A nanobody against a KH domain-containing protein from Granulicella

The binder covers a stretch of the target where a helical surface meets a neighbouring beta strand, with charged side chains surrounding exposed isoleucines. Nothing here is measured: both the structures and the effects on binding are model predictions.

Target KH domain-containing protein: MEHSKDIADAITTLIKLMVDHPEGVRVECVPITDGSSLRISVDAADIGKVIGKQGRTARSLRILVTAMGMASKQRISLDIQE

Starting nanobody: EVQLVESGGGLVQAGGSLRLSCAASGSISSIDKMGWYRQAPGKQRVVVASIYSDGDPYYSNSVKGRFTISRDNAKNTVYLQMNSLKPEDTAVYYCWLETVFGREYWGQGTQVTVSS

A model of the two together, with the target as the first chain:
Amino acid sequence: MEHSKDIADAITTLIKLMVDHPEGVRVECVPITDGSSLRISVDAADIGKVIGKQGRTARSLRILVTAMGMASKQRISLDIQE
Amino acid sequence: EVQLVESGGGLVQAGGSLRLSCAASGSISSIDKMGWYRQAPGKQRVVVASIYSDGDPYYSNSVKGRFTISRDNAKNTVYLQMNSLKPEDTAVYYCWLETVFGREYWGQGTQVTVSS
Repeated sequence: MEHSKDIADAITTLIKLMVDHPEGVRVECVPITDGSSLRISVDAADIGKVIGKQGRTARSLRILVTAMGMASKQRISLDIQE
Repeated sequence: EVQLVESGGGLVQAGGSLRLSCAASGSISSIDKMGWYRQAPGKQRVVVASIYSDGDPYYSNSVKGRFTISRDNAKNTVYLQMNSLKPEDTAVYYCWLETVFGREYWGQGTQVTVSS
């Protein structure tokens, strides 16, 4: 299993704990130059929980996946679907 | 749609200063990070400086202490004050931003030329 799959699974678990509708959480790995993009979908009612006030929750998630990607020498980004 | 418009580039003598500006317009979801990249002839595009919406800046080692990044959140505008310019700073400078959703947008670039 690719290291990016493990990161996607970890992020999926985190997001499910943050939202009212965990059954609506989807995380897809999409290849990009030098790594992967994690495309995140959640229930429309939960978008605000994932973004957070002034985007600070989304920023924290991006910092975490960037750190995880550095450990595996991959570029990992987050693309939150509206 | 989001549009980024750079200004302030030009020709300057070594040791001189320039101030770049970039205004973002259009249907912009919340902007998280704005900044500047540059690409010298035959080189890869590399980060120069960036700044979060709360004012937390980053500088590449090659410009630290000489360049200052700032932003005006009310105007969705980022600035780069470039002091003590060197011929090595000659490049096309690109404005860039990233939204809280992770969408990236790029300007068309502005040429900065530093003569010795």

Numbering runs sequentially along each chain, without an antibody scheme. Initially, the binder's D32, Y52, S53 and D54 gather around target R59, while its CDR3 reaches target I51, R62 and the strand bearing D79 and I80. Each step is compared with the working design, the best so far.

1. Once D32->E is introduced in CDR1, the predicted interaction weakens. The aspartate forms a salt bridge with target R59, whereas the glutamate variant cannot be placed reliably. Charge is preserved, so the extra methylene may misplace the carboxylate. D32 stays.

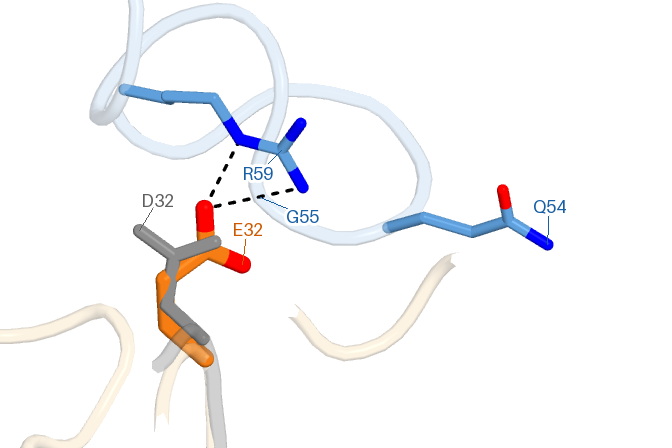
D32->E near target Q54, G55 and R59, with the old side chain gray, the new one orange and target residues blue. Here and below, any dashes link polar atoms that lie close in one sampled model; the description keeps to bonds found in a majority of the models.

2. Introducing D54->S into CDR2 lowers the predicted affinity. D54 also pairs with target R59, and a short, neutral serine cannot supply that salt bridge. This is a plausible cause, although the new pose is uncertain. The swap is dropped.

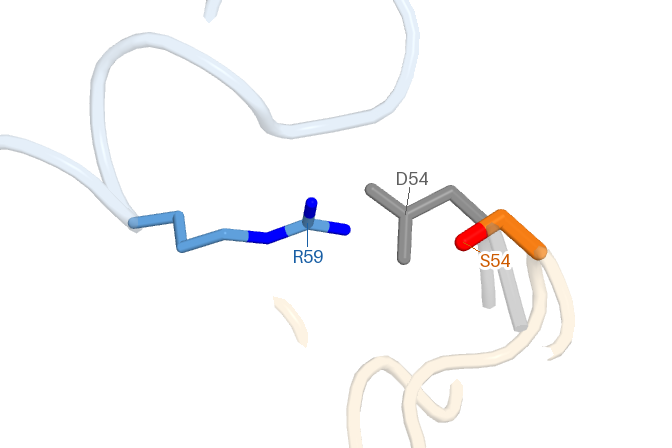
D54->S beside target R59.

3. With R103->N in CDR3, computed binding goes down. The arginine forms a salt bridge with target D79 on the strand. Asparagine has neither its reach nor its charge, which may be why no dependable complex emerges. R103 remains.

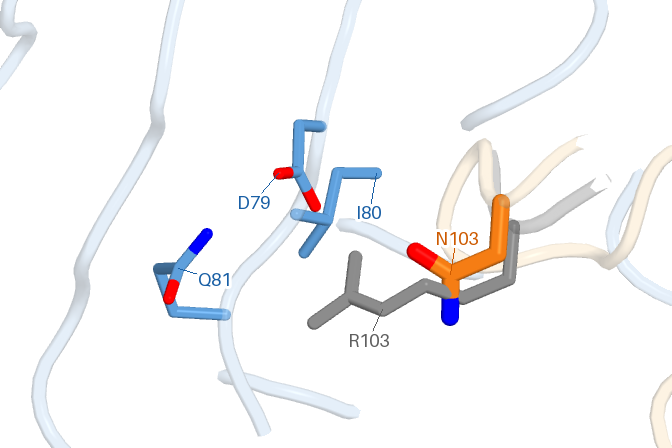
R103->N near target D79, I80 and Q81.

4. Modelling suggests that with E98->Q the binder gains affinity. This CDR3 position only grazes target R62, before and after, so the contacts do not explain why an amide does better than an acid. Q98 enters the working design.

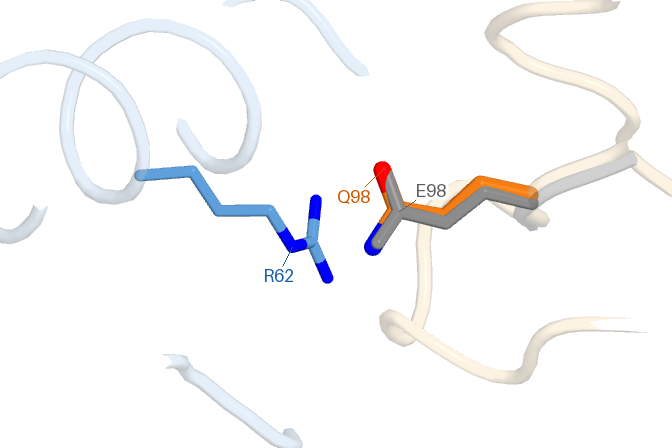
E98->Q beside target R62.

5. After F101->V in CDR3, the binder likely binds much more loosely. The phenylalanine lies against target I51, I80 and E82, while its backbone hydrogen-bonds to R62 and I80. Valine offers less nonpolar surface, which may matter in this version of the loop, but its pose is too uncertain to tell. The swap is set aside.

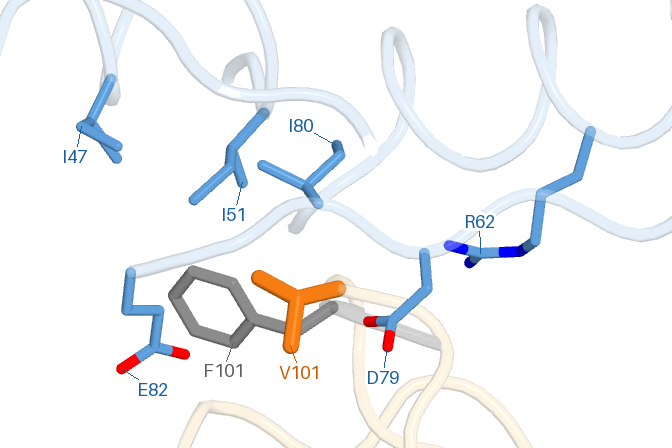
F101->V among target I47, I51, R62, I80 and E82.

6. For F101->I with G102->R, the binding outlook is strongly negative, and neither is kept. Isoleucine replaces the ring resting on target I51, and a bulky cation replaces a glycine that skims target R62 and L78. Crowding or repulsion by R62 is conceivable, but there is no trustworthy pose and the swaps cannot be separated.

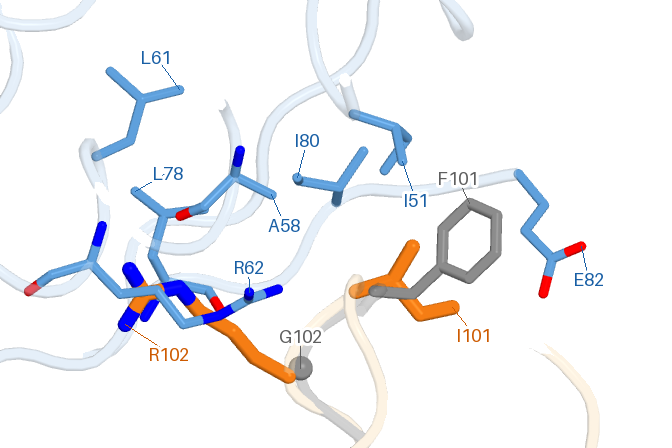
F101->I and G102->R, laid onto the earlier pose, near target I51, R62, L78 and I80.

7. Once Y52->D and D54->E are introduced in CDR2, the modelled interaction weakens sharply. In the working design, Y52 lies against target R59 and D54 pairs with target R56 and R59. The variant adds negative charge but gives up an aromatic face suited to arginine, and its placement is unresolved. The pair is discarded.

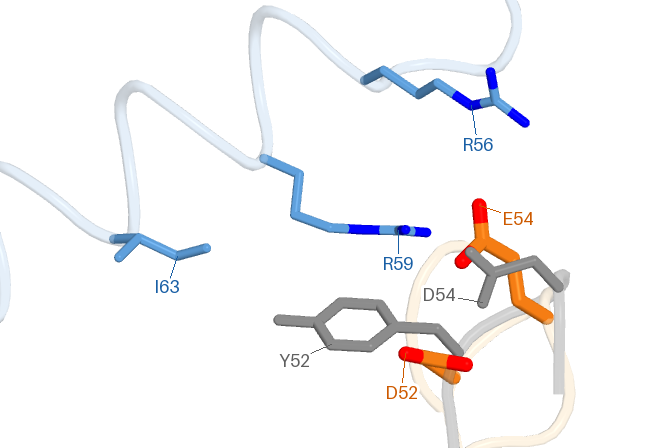
Y52->D and D54->E near target R56, R59 and I63.

8. Introducing Q98->M and V100->N into CDR3 greatly lowers the predicted affinity. Q98 only brushes target R62, but V100 rests on target I51 and G55 and hydrogen-bonds to R62 through its backbone. A polar amide may suit that nonpolar spot poorly, though without a credible pose methionine could also be responsible. Neither is retained.

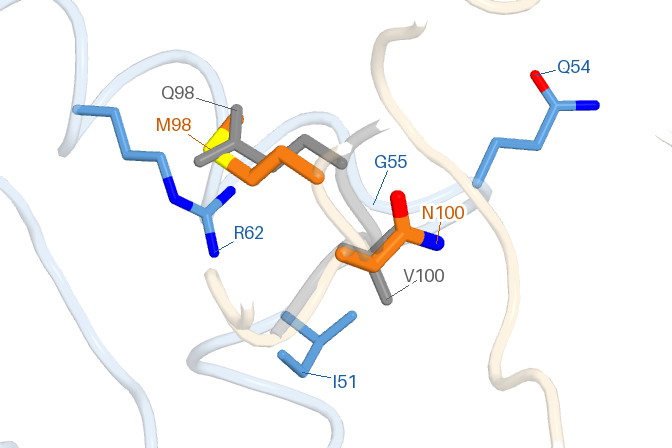
Q98->M and V100->N near target I51, G55 and R62.

9. With S30->Q in CDR1 and D54->E in CDR2, computed binding goes up. S30 has no consistent partner, while Q30 just reaches target Q54. E54 preserves the salt bridges to target R56 and R59. Neither swap can claim the gain alone, but glutamate is evidently tolerated, which casts suspicion on Y52->D in step 7. Both are carried forward.

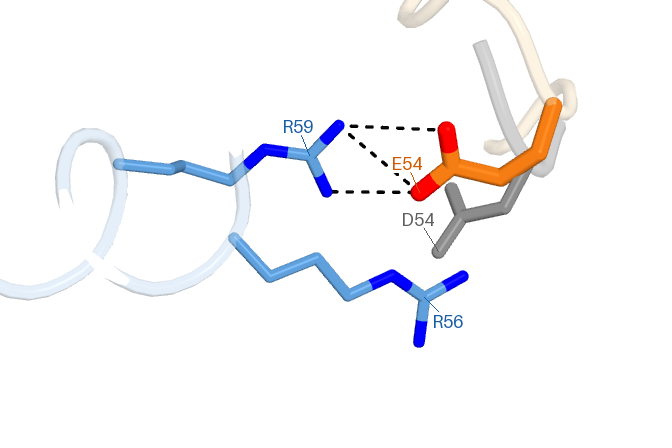
D54->E beside target R56 and R59.

10. Modelling suggests that with T99->V in CDR3 the binder gains affinity. Threonine only grazes target R62, whereas valine's backbone hydrogen-bonds to it. Binder G102 also gains a backbone bond to R62 and takes over F101's backbone pairing with target I80, and framework Y37 bonds to target R75. Binder D32 loses a salt bridge to R62, and V100 leaves target G55. Exchanging a hydroxyl for a methyl seems to reseat the loop. V99 is adopted.

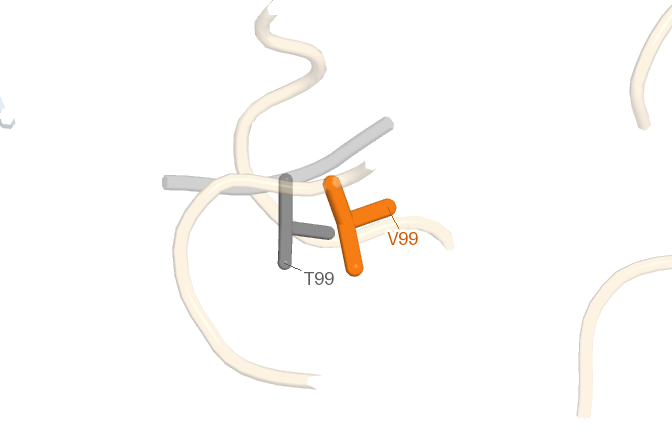
T99->V, with no target residue close enough to be drawn.

11. After E54->P and F101->L, the binder likely binds far more loosely. Proline removes the acid facing target R59 and constrains CDR2, while leucine reshapes the side chain lying on target I47, I51 and E82. Either could hurt, and the complex is too uncertain to distinguish them. The working design stands.

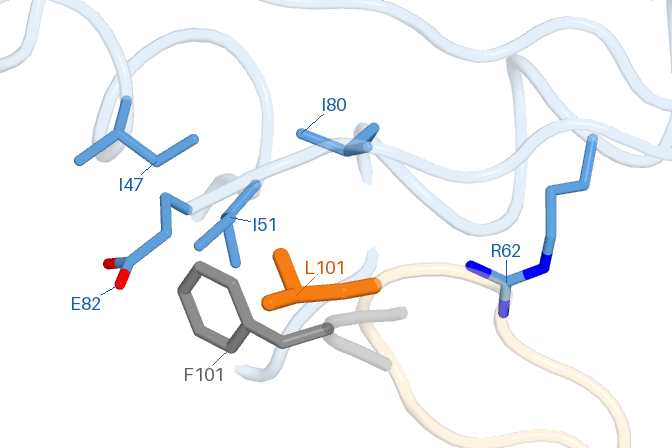
F101->L among target I47, I51, R62, I80 and E82.

12. For Y52->H with E54->R, the binding outlook is very unfavourable. Both original residues engage target R59, by packing and by a salt bridge respectively. The variant shrinks the ring and puts a positive charge near that arginine, so repulsion is a reasonable guess, though no convincing pose is found. Both are dropped.

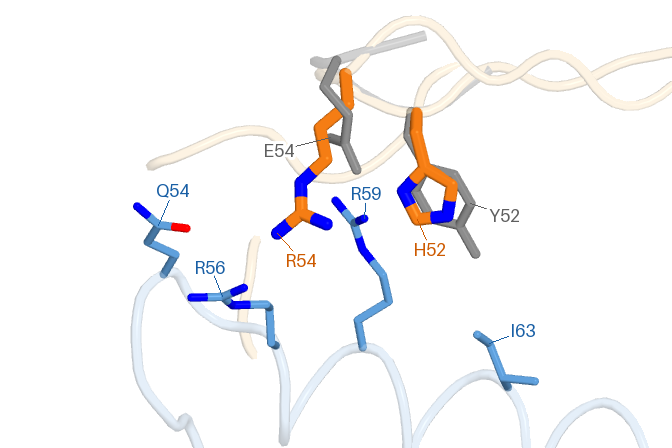
Y52->H and E54->R, laid onto the earlier pose, near target R56, R59 and I63.

13. Once K33->E in CDR1 and F101->V are introduced, the predicted interaction strengthens greatly. Position 33 has no stable target contact either way. V101 keeps the packing on target I51 and E82 but loses I47; binder V100 also leaves I51, and Y37 loses its bond to target R75. These contacts do not explain the gain. Since F101->V alone fares badly in step 5, its effect probably depends on context, perhaps the reseated loop or E33 making the binder more negative opposite a basic helix. Both join the working design.

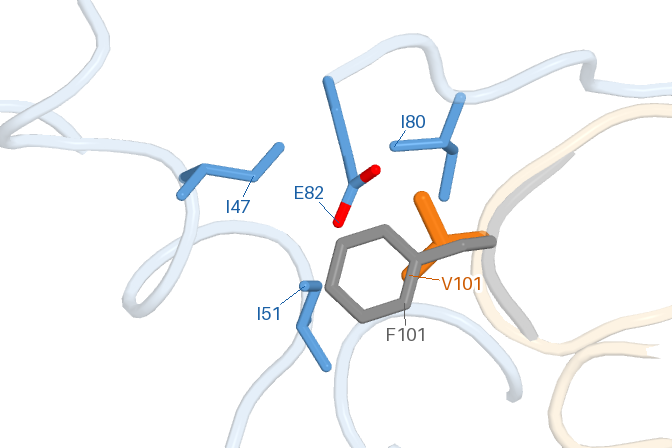
F101->V near target I47, I51, I80 and E82.

14. Introducing S53->G into CDR2 leaves the predicted affinity about the same. By now the serine only brushes target R59, and glycine makes no lasting contact, so the hydroxyl appears to contribute little. The working design keeps S53.

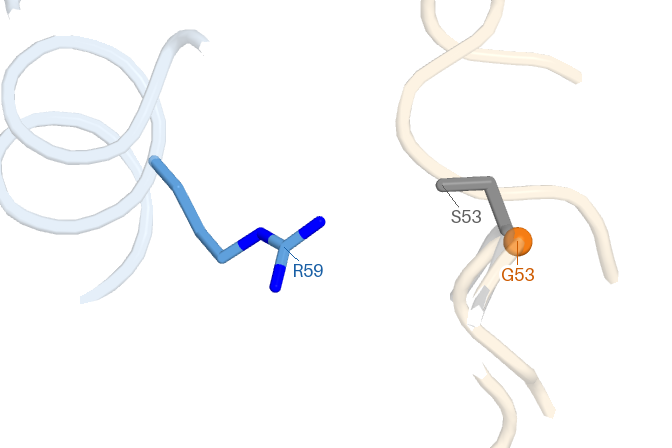
S53->G beside target R59.

15. With Y52->F and G102->A, computed binding goes down steeply. The first removes the hydroxyl from the ring lying on target R59. The second adds a methyl where the backbone bonds to target R62 and I80, and may disturb a conformation that glycine permits. With no reliable pose, the cause stays open, and neither is kept.

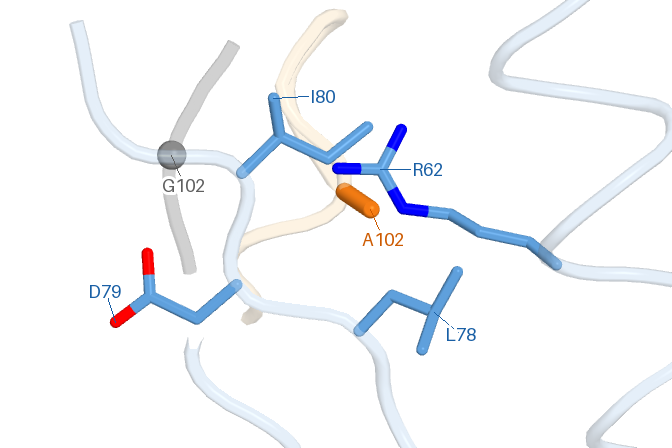
G102->A, laid onto the earlier pose, near target R62, L78, D79 and I80.

16. Modelling suggests that with E54->D and V100->P the binder loses much of its affinity. The shorter acid now only grazes target R59, although aspartate forms that salt bridge in earlier designs. P100 retains the backbone bond to target R62 but may strain CDR3. Either could contribute, and both are rejected.

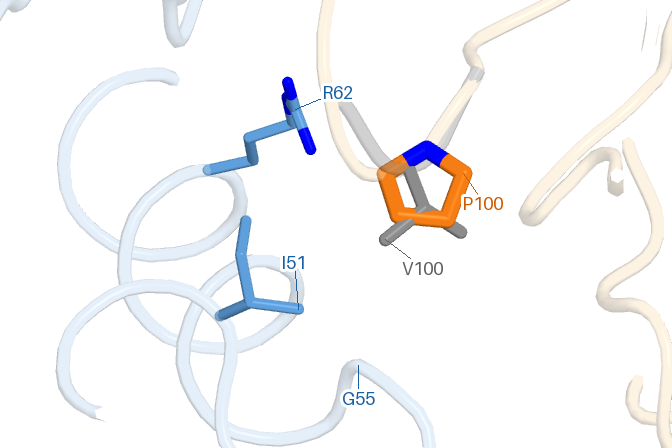
V100->P near target I51, G55 and R62.

17. After D32->S and W96->Y, the binder likely binds much less tightly. Serine reduces the salt bridge with target R59 to a glancing contact, and binder E54 switches from R59 to R56. In CDR3, Y96 loses the tryptophan's light touch on target R75. Stripping R59 of its acidic partners is a plausible cause, though not isolated. Neither swap survives.

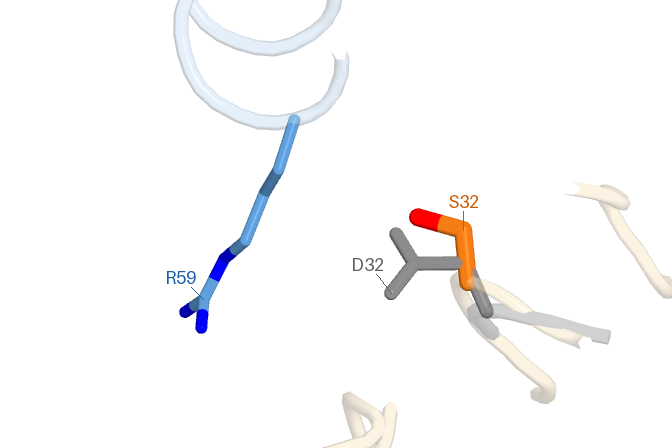
D32->S beside target R59.

18. For V99->T with R103->G, the binding outlook is markedly negative. T99 loses the backbone bond to target R62, and G103 gives up the arginine's packing and backbone bond with target D79. Much of step 10 reverses: binder G102 releases R62 and I80, V101 pairs with I80 instead, and the D32 bridge to R62 and V100 contact with G55 return. Framework W106 also leaves target R75. The loop apparently slips back, though both swaps may share the cost. Neither is adopted.

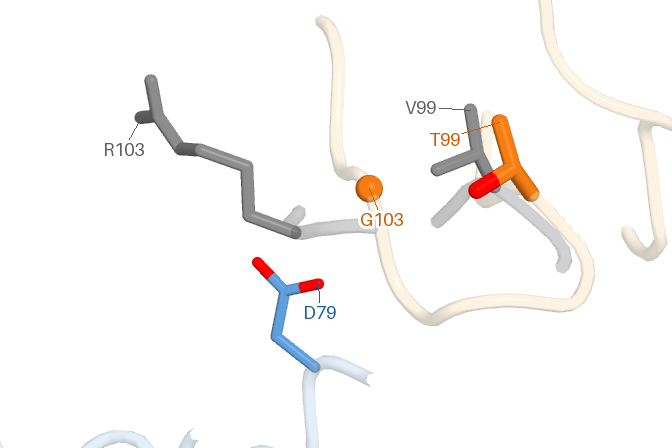
V99->T and R103->G, with target D79 drawn.

The best design overall comes from step 13 and carries S30->Q, K33->E, D54->E, E98->Q, T99->V and F101->V. Its interface is confidently modelled, and its predicted binding is far better than the starting nanobody's.

Final nanobody: EVQLVESGGGLVQAGGSLRLSCAASGSISQIDEMGWYRQAPGKQRVVVASIYSEGDPYYSNSVKGRFTISRDNAKNTVYLQMNSLKPEDTAVYYCWLQVVVGREYWGQGTQVTVSS

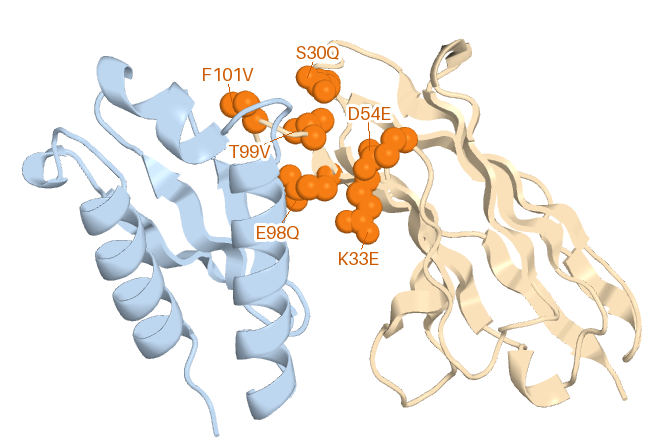
The final complex, with the target pale blue, the binder pale orange and side chains that differ from the start as orange spheres.

On the target's helix, the predictions favour surrounding R59 with aspartate at binder position 32, tyrosine at 52 and an acid at 54, glutamate in the final design. Target R62 is held by backbone bonds from binder V99, V100 and G102, with neutral Q98 alongside. Target I51 is covered by a nonpolar residue at binder 101, where valine succeeds only in the later design containing E33.

Along the strand, the predictions favour a glycine at binder 102 pairing with target I80 and an arginine at 103 lying against target D79. Binder E104 forms a salt bridge with target R75 and rests on S77, while framework W106 and Q44 lean on target R75 and D34; these last three binder positions are untested.

The models argue against lengthening D32, removing the acids around target R59 or shortening R103. Replacing Y52, V100 or G102 also looks risky, although those positions are only changed in pairs of swaps.